The target was an acyl carrier protein from the Terrabacteria group.

Target sequence: MTTADFAVTTDERYEKIKEIVCEILEIEPSEITASSRFKEDHGADSLGAIEILSALERTFDVEIDQAELVRMVNLESVIAVVDEAAARR

Starting nanobody, numbered sequentially along the chain: EVQLVESGGGLVQAGGSLRLFCAASGFTVSDSDMSWLRQAPGKRREWVALILPSGRTLYADSVKDRFTISRDNAKNTVSLQMNSLKPEDTAIYFCARLPFDGSLFSSGGETYWGQGTQVTVSS

Here is the predicted structure of the unmutated complex.
């Protein structure tokens, strides 16, 4: 195994967030894209949204303002929210 | 065995108050993300409030400033104080444990909840 010292933290963070979202929303990873909409394309409800917030806070040790829930509509926006929260700690 | 038992529901006039209680067993509430959910007939379930292990609380916009989630770690219980109740608050209320306890998805990766307690707000 090559333990490359790449700065792949963004890609690793993206994949971890995708794993979390897909597990919570019961989506096959091959069926979601960065812009797929959780509610409209994958049937997410408000419980799914709060489960995602909970999981992200525990996984990344960040605090996400609940006002961000309306913004967390796809993987791209979730990554942005997590990155911004991580910058504030 | 994980169990969540809700109580405190009932019939109350609009503008009134109720306090719901949730007795938990089989796990420690202070180590879990604990939530109140509700479901009215014909509607999808929605989250109402969340309390995190740190003690931080979050609320759905529809109940913010009217409802307060709290917990009593010594009794292993969670409570929901509901003030200024409206007819649209009528629902079955469930106490729930979210599955994120340091292992991303314990036991099927789903939220656990009890049988619920009915809250009916009359005008």
């Amino acid at each position: 195994m090559t333990t490359a010292d790449f700065a792949v933290t963004t890609d690793e963070r993206y994949e971890k967030i995708k794993e979390i979202v897909c597990e919570i929303l019961e989506i096959e990873p091959s069926e979601i894209t960065a812009s797929s909409r959780f509610k409209e394309d994958h049937g997410a409800d408000s419980l799914g949204a709060i489960e995602i917030l909970s999981a992200l806070e525990r996984t990344f040790d960040v605090e996400i303002d609940q006002a961000e829930l309306v913004r967390m509509v796809n993987l791209e926006s979730v990554i942005a929210v997590v990155d911004e929260a991580a910058a504030r700690r | 065995e994980v169990q969540l038992v809700e109580s405190g529901g009932g019939l109350v006039q609009a503008g009134g108050s109720l306090r719901l209680f949730c007795a938990a067993s089989g796990f420690t509430v202070s180590d879990s993300d604990m939530s109140w959910l509700r479901q009215a007939p014909g509607k999808r379930r929605e989250w109402v409030a969340l309390i995190l292990p740190s003690g931080r609380t979050l609320y759905a916009d529809s109940v913010k400033d009217r409802f307060t989630i709290s917990r009593d770690n010594a009794k292993n219980t969670v409570s929901l104080q509901m003030n200024s109740l409206k007819p649209e608050d009528t629902a079955i209320y469930f106490c729930a444990r979210l599955p994120f306890d340091g292992s991303l998805f314990s036991s099927g990766g789903e939220t656990y909840w009890g049988q619920g307690t009915q809250v009916t707000v009359s005008s």

All structures and binding effects described here were computational predictions, not measurements.

## Mutant 1: Leu58Phe

After Leu58Phe in CDR2, the binder was predicted to bind far more loosely. Leu58 had rested against target Leu53 and Gln66. The mutant could not be placed reliably on the target, leaving no contacts to explain the loss, and the starting design remained the parent.

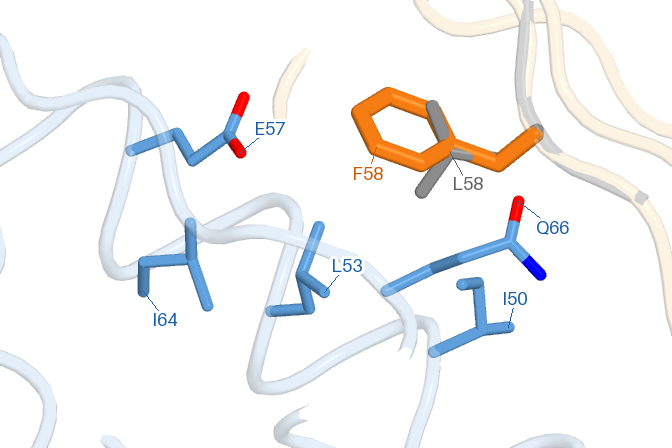
Leu58Phe overlaid on the parent's pose near target Leu53 and Gln66, with the old side chain gray, the new one orange and target residues blue. In every panel, a dashed line is a polar contact in that particular model; some don't hold up in repeat predictions, and the text doesn't count them.

## Mutant 2: Arg56Ile

As a result of Arg56Ile in CDR2, much predicted affinity was lost. Arg56 had formed salt bridges with target Glu57 and Glu63 and a hydrogen bond to the Ile64 backbone. Isoleucine's side chain can provide neither, which may explain why no dependable complex emerged.

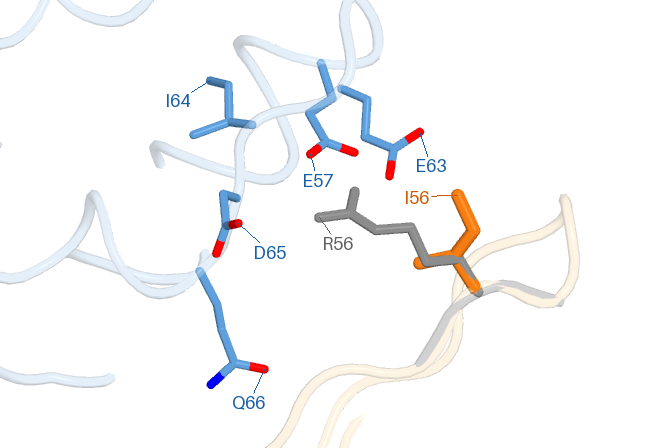
Arg56Ile overlaid on the parent's pose beside target Glu57, Glu63 and Ile64.

## Mutant 3: Leu52Phe/Phe100Tyr

Checked in silico, Leu52Phe/Phe100Tyr looked like an improvement and became the parent. In CDR2, Leu52 had only grazed target Glu57, whereas the larger Phe52 packed against both Leu53 and Glu57. In CDR3, Tyr100 retained contact with target Ile24, Ala55 and Arg58, lost Glu51 and Ser54, and added a backbone hydrogen bond to Arg58.

Elsewhere, binder Arg56 lost its bond to target Ile64, and binder Phe105 left target Ile24. Neither substitution could be credited alone.

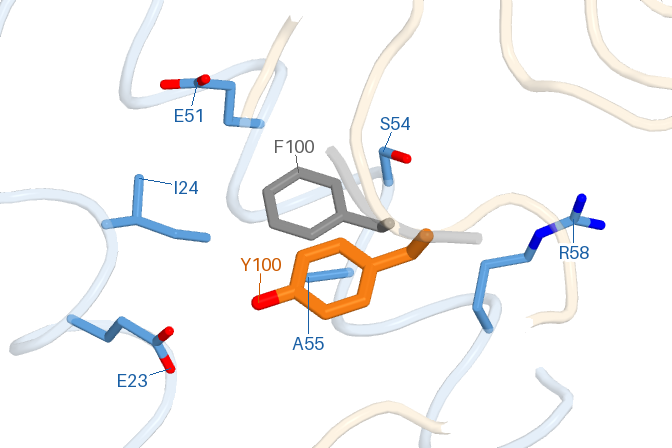
Phe100Tyr among target Ile24, Ala55 and Arg58.

## Mutant 4: Tyr100Glu/Phe105Met

Relative to the parent, the CDR3 mutant Tyr100Glu/Phe105Met was predicted to bind worse. Glu100 preserved the backbone hydrogen bond to target Arg58 but none of the ring's packing. Met105 lay against target Glu23 and Ile24, whereas Phe105 had met Glu19 and Ile20. Lost aromatic packing was a plausible cause, although the two effects were not separated.

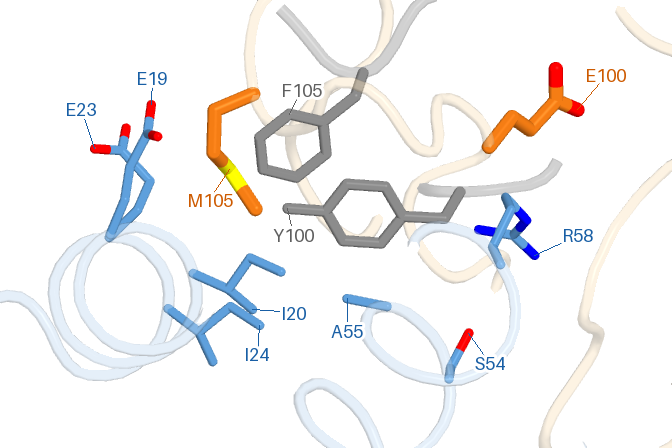
Tyr100Glu/Phe105Met with target Glu19, Ile20, Glu23, Ile24 and Arg58.

## Mutant 5: Arg56Tyr

After Arg56Tyr, binding was expected to be much looser. Arginine had paired with target Glu57 and Glu63, and the mutant had no reliable placement. Tyrosine's hydroxyl apparently could not replace a positive charge at this acidic patch.

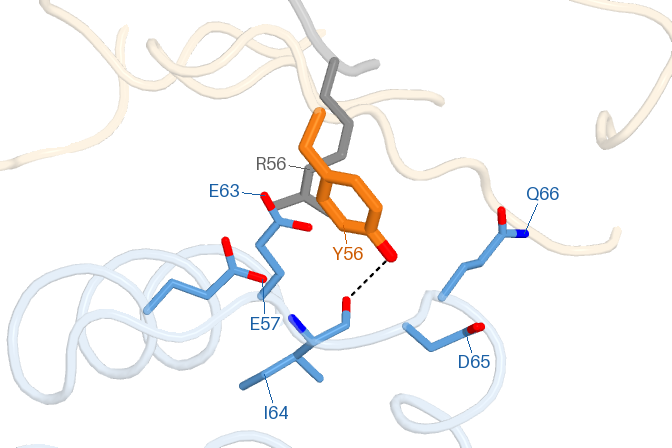
Arg56Tyr near target Glu57 and Glu63.

## Mutant 6: Leu58His

As a result of Leu58His, computed affinity fell sharply. No credible binding geometry was found. The more polar histidine may have been a poor replacement for leucine against target Leu53 and Gln66.

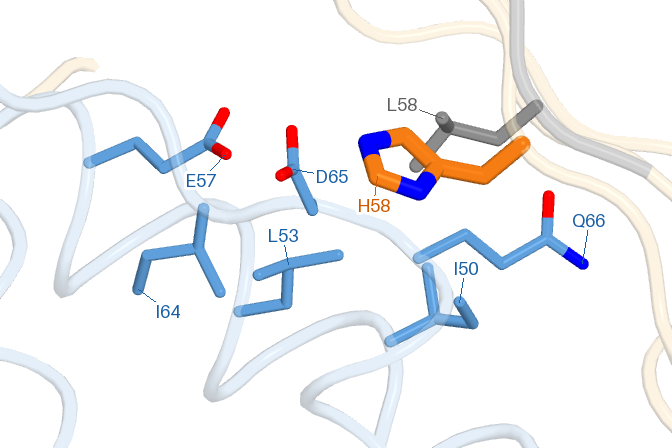
Leu58His beside target Leu53 and Gln66.

## Mutant 7: Phe52Ile

Evaluated computationally, Phe52Ile looked like a large step backward. Phe52 had packed against Leu53 and Glu57 on a target helix, but Ile52 merely brushed Glu57, much like the original leucine. This suggested that the ring's reach and shape mattered more than hydrophobicity alone.

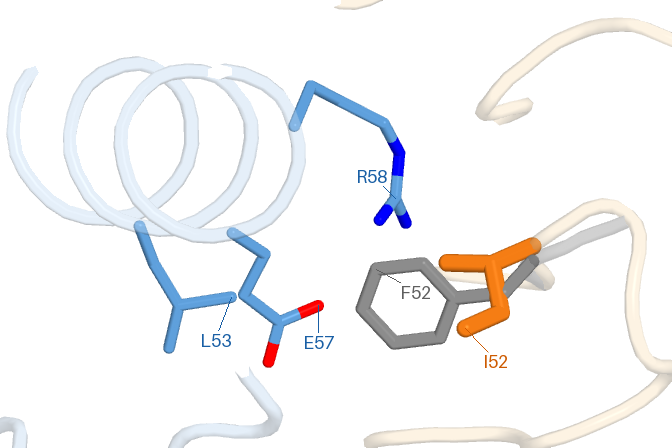
Phe52Ile with target Leu53, Glu57 and Arg58.

## Mutant 8: Ser32Asn

Compared with the parent, Ser32Asn in CDR1 was predicted to bind about equally well, and it was not retained. Both neutral, polar side chains made only marginal contact with target Arg58, consistent with a position at the interface's edge.

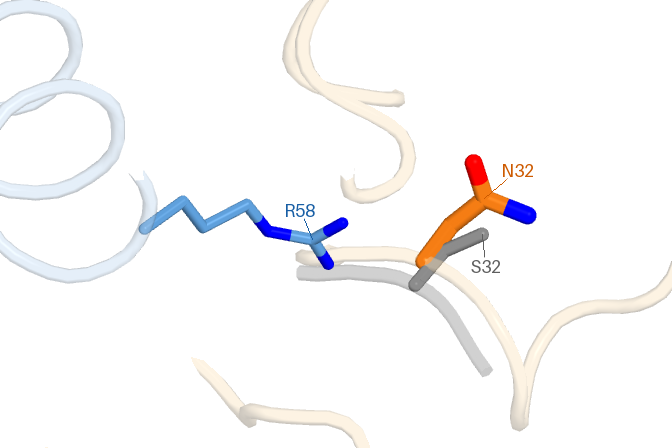
Ser32Asn near target Arg58.

## Mutant 9: Arg56Trp

After Arg56Trp, the modelled binder bound far more weakly. It had no well-defined position on the target. Tryptophan offers a broad surface and a hydrogen-bond donor, but these seemingly could not compensate for the salt bridges to target Glu57 and Glu63.

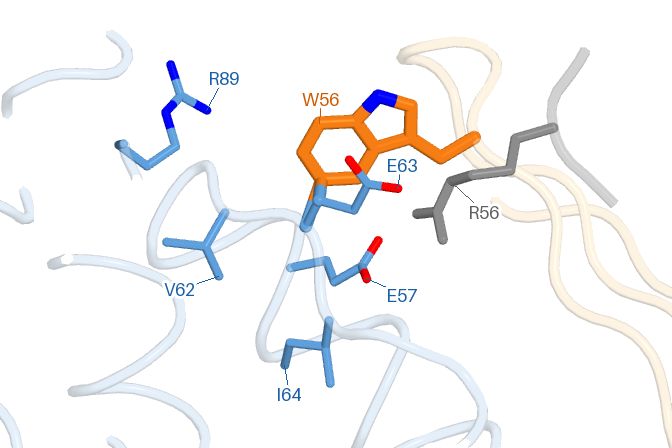
Arg56Trp beside target Glu57, Glu63 and Ile64.

## Mutant 10: Leu58Phe

As a result of Leu58Phe, now made on the Phe52/Tyr100 parent, predicted affinity was gained, and the substitution was carried forward. Phe58 kept leucine's contacts with target Leu53 and Gln66 and also reached Leu69, plausibly extending the hydrophobic interface. Binder Leu98 gained contact with target Ile50, while binder Phe105 lost target Ile20.

The same substitution had fared very poorly in mutant 1. Its benefit therefore appeared to depend on Phe52, Tyr100 or both, although the contacts did not show how.

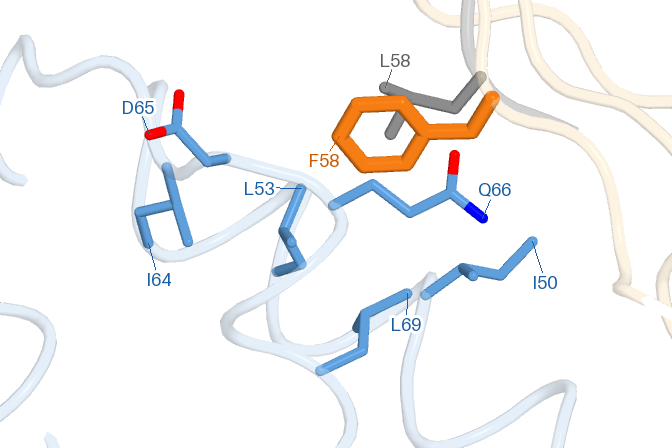
Leu58Phe among target Leu53, Gln66 and Leu69.

## Mutant 11: Ser32Asp

In silico, Ser32Asp looked like a severe downgrade. Ser32 had no persistent target contact in this parent, and Asp32 only skimmed target Arg58 despite their complementary charges. The contacts did not explain the loss.

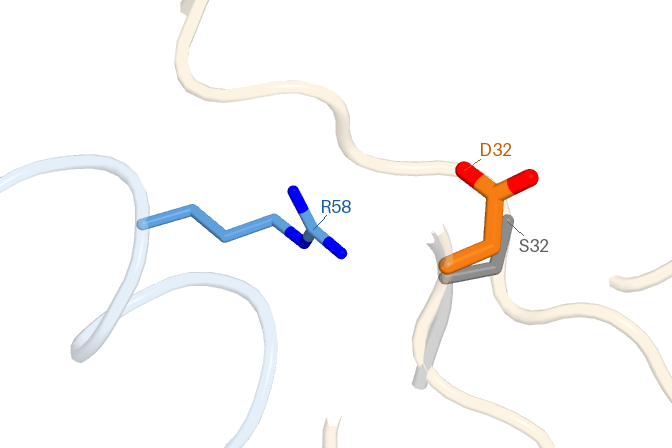
Ser32Asp near target Arg58.

## Mutant 12: Ser54Phe/Ser107Leu

Relative to the parent, Ser54Phe/Ser107Leu was predicted to bind better, and both substitutions were kept. Neither serine had engaged the target consistently, nor did the new Phe54 in CDR2. Leu107 in CDR3, however, settled against target Ile20 and Glu23. Binder Leu98 and Tyr100 also gained packing against target Glu51, and Tyr100 against Ile24.

Leucine's added nonpolar surface offered a possible explanation, but neither substitution was tested alone.

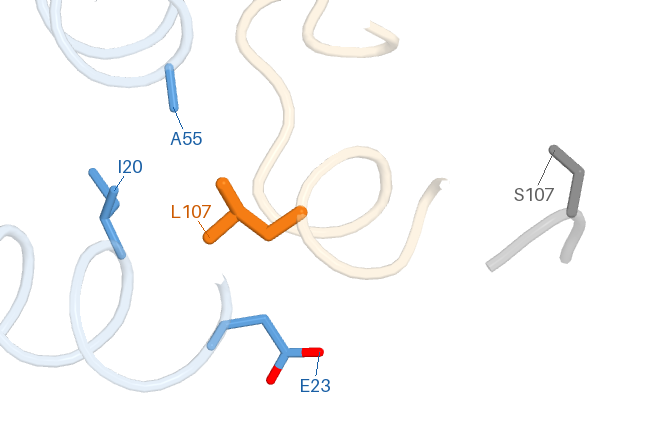
Ser107Leu beside target Ile20 and Glu23, with the old binder overlaid on the new pose.

## Mutant 13: Phe58Arg/Leu98Asp

After Phe58Arg/Leu98Asp, predicted binding was far looser, with no trustworthy complex. Phe58 had covered target Leu53, Gln66 and Leu69, while Leu98 in CDR3 had touched target Ile50, Glu51 and Ser54. Both substitutions put charges at packing positions, and Asp98 may also have repelled target Glu51. Either could have been responsible.

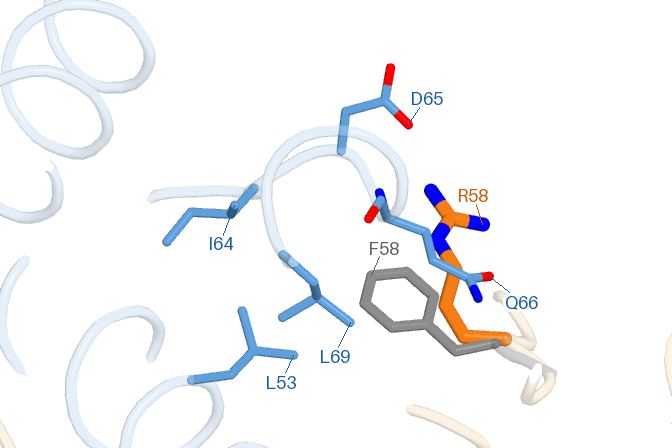
Phe58Arg overlaid on the parent's pose near target Leu53, Gln66 and Leu69.

## Mutant 14: Phe58Glu/Gly102Glu

As a result of Phe58Glu/Gly102Glu, much of the computed affinity was lost, and the binder's placement became uncertain. Glutamate probably suited target Leu53 and Leu69 less well than the Phe58 ring had. Gly102 in CDR3 had scarcely met target Arg58 and Thr59, but replacing it could also have constrained the loop.

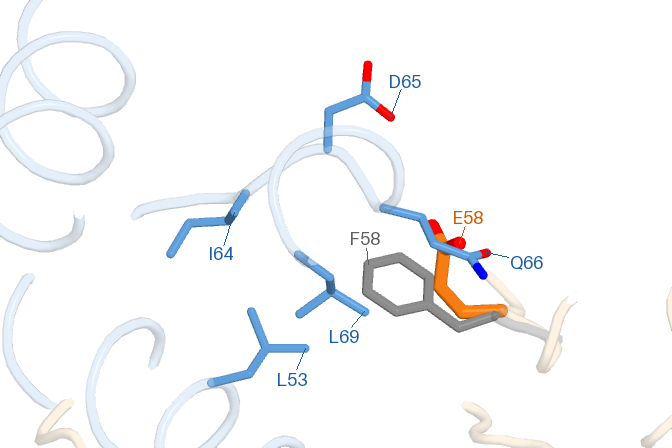
Phe58Glu overlaid on the parent's pose beside target Leu53, Asp65 and Leu69.

## Mutant 15: Tyr100Ala

When modelled, Tyr100Ala appeared to be a major setback and gave no reliable complex. Tyr100 had spanned target Ile24, Glu51, Ser54 and Ala55, a surface that alanine's methyl group was presumably too small to cover.

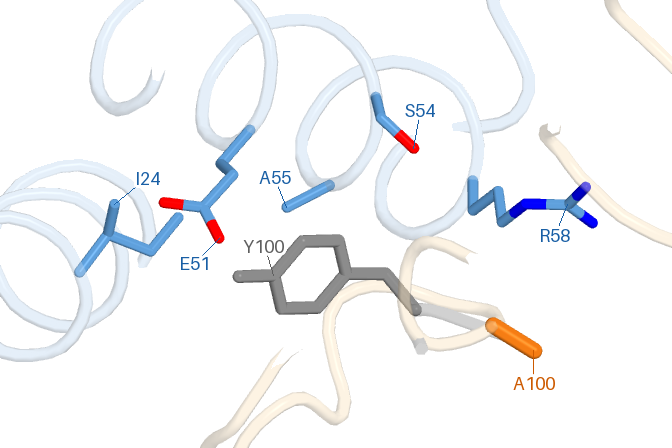
Tyr100Ala among target Ile24, Glu51, Ser54 and Ala55.

## Mutant 16: Arg56Thr/Gly102Arg

Relative to the parent, Arg56Thr/Gly102Arg was expected to bind far worse. Neither new residue held a contact, so position 56 lost its salt bridge to target Glu57 and packing against Glu63, and position 102 its faint touch on target Arg58 and Thr59.

Binder Phe58 and Tyr100 picked up target Asp65 and Arg58, respectively, but binder Arg44 lost its salt bridge to target Asp45, and binder Leu98 and Tyr100 lost target Glu51 and Ile24. The result matched the other Arg56 replacements, although Gly102Arg may have contributed.

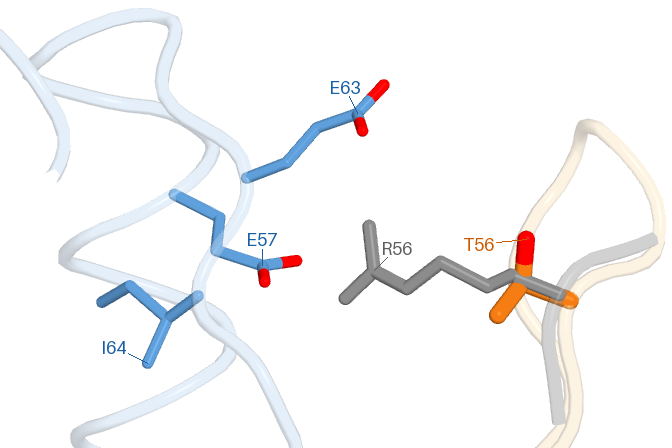
Arg56Thr with target Glu57, Glu63 and Ile64.

## Mutant 17: Arg56Phe

After Arg56Phe, the binder was predicted to hold the target much more loosely, and no convincing arrangement emerged. Phenylalanine cannot form the salt bridge to target Glu57, again suggesting a need for arginine's charge and reach.

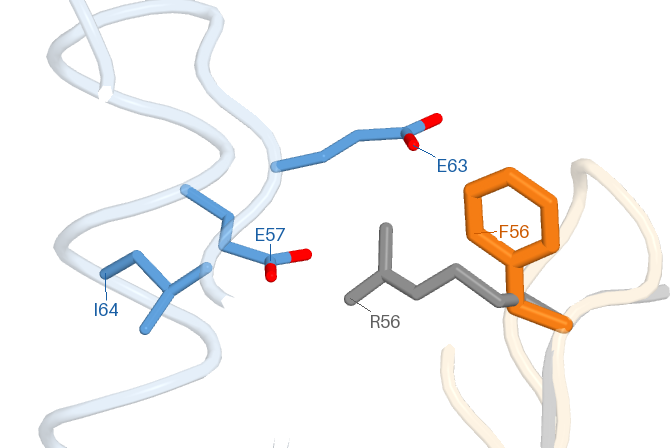
Arg56Phe overlaid on the parent's pose near target Glu57, Glu63 and Ile64.

## Final design and target preferences

The best design was mutant 12, which carried Leu52Phe/Ser54Phe/Leu58Phe/Phe100Tyr/Ser107Leu. It was predicted to bind far better than the starting nanobody, with a confidently modelled interface.

Final sequence: EVQLVESGGGLVQAGGSLRLFCAASGFTVSDSDMSWLRQAPGKRREWVALIFPFGRTFYADSVKDRFTISRDNAKNTVSLQMNSLKPEDTAIYFCARLPYDGSLFSLGGETYWGQGTQVTVSS

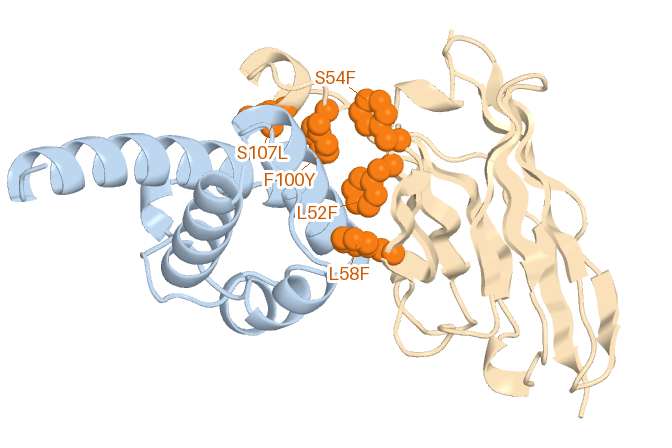
The final complex, with the target pale blue, the binder pale orange and side chains that differ from the start as orange spheres.

The predictions favored large packing side chains against the target's helices: phenylalanine at binder position 52, an aromatic ring at 100 over target Ile24 and Ala55, and, with Phe52/Tyr100 present, phenylalanine at 58 against target Leu53 and Leu69. Phe52 mattered when tested but was not among the final steady contacts. Binder Leu107, beside target Ile20, was favored jointly with Phe54.

The predictions also consistently favored arginine at binder position 56, opposite target Glu57. Untested binder residues supplied further anchors: Asp33 and Arg44 formed salt bridges with target Arg58 and Asp45, Tyr59 and Thr111 hydrogen-bonded to target Gln66 and Glu51, and Leu37, Trp47, Leu50 and Trp113 covered the target's hydrophobic Leu47 and Ile50.

On the binder, the predictions argued against uncharged replacements for Arg56, isoleucine at 52, aspartate at 32, histidine at 58 and loss of the ring at 100. Charges at packing positions 58 and 98 were also disfavored, although that evidence came only from paired substitutions.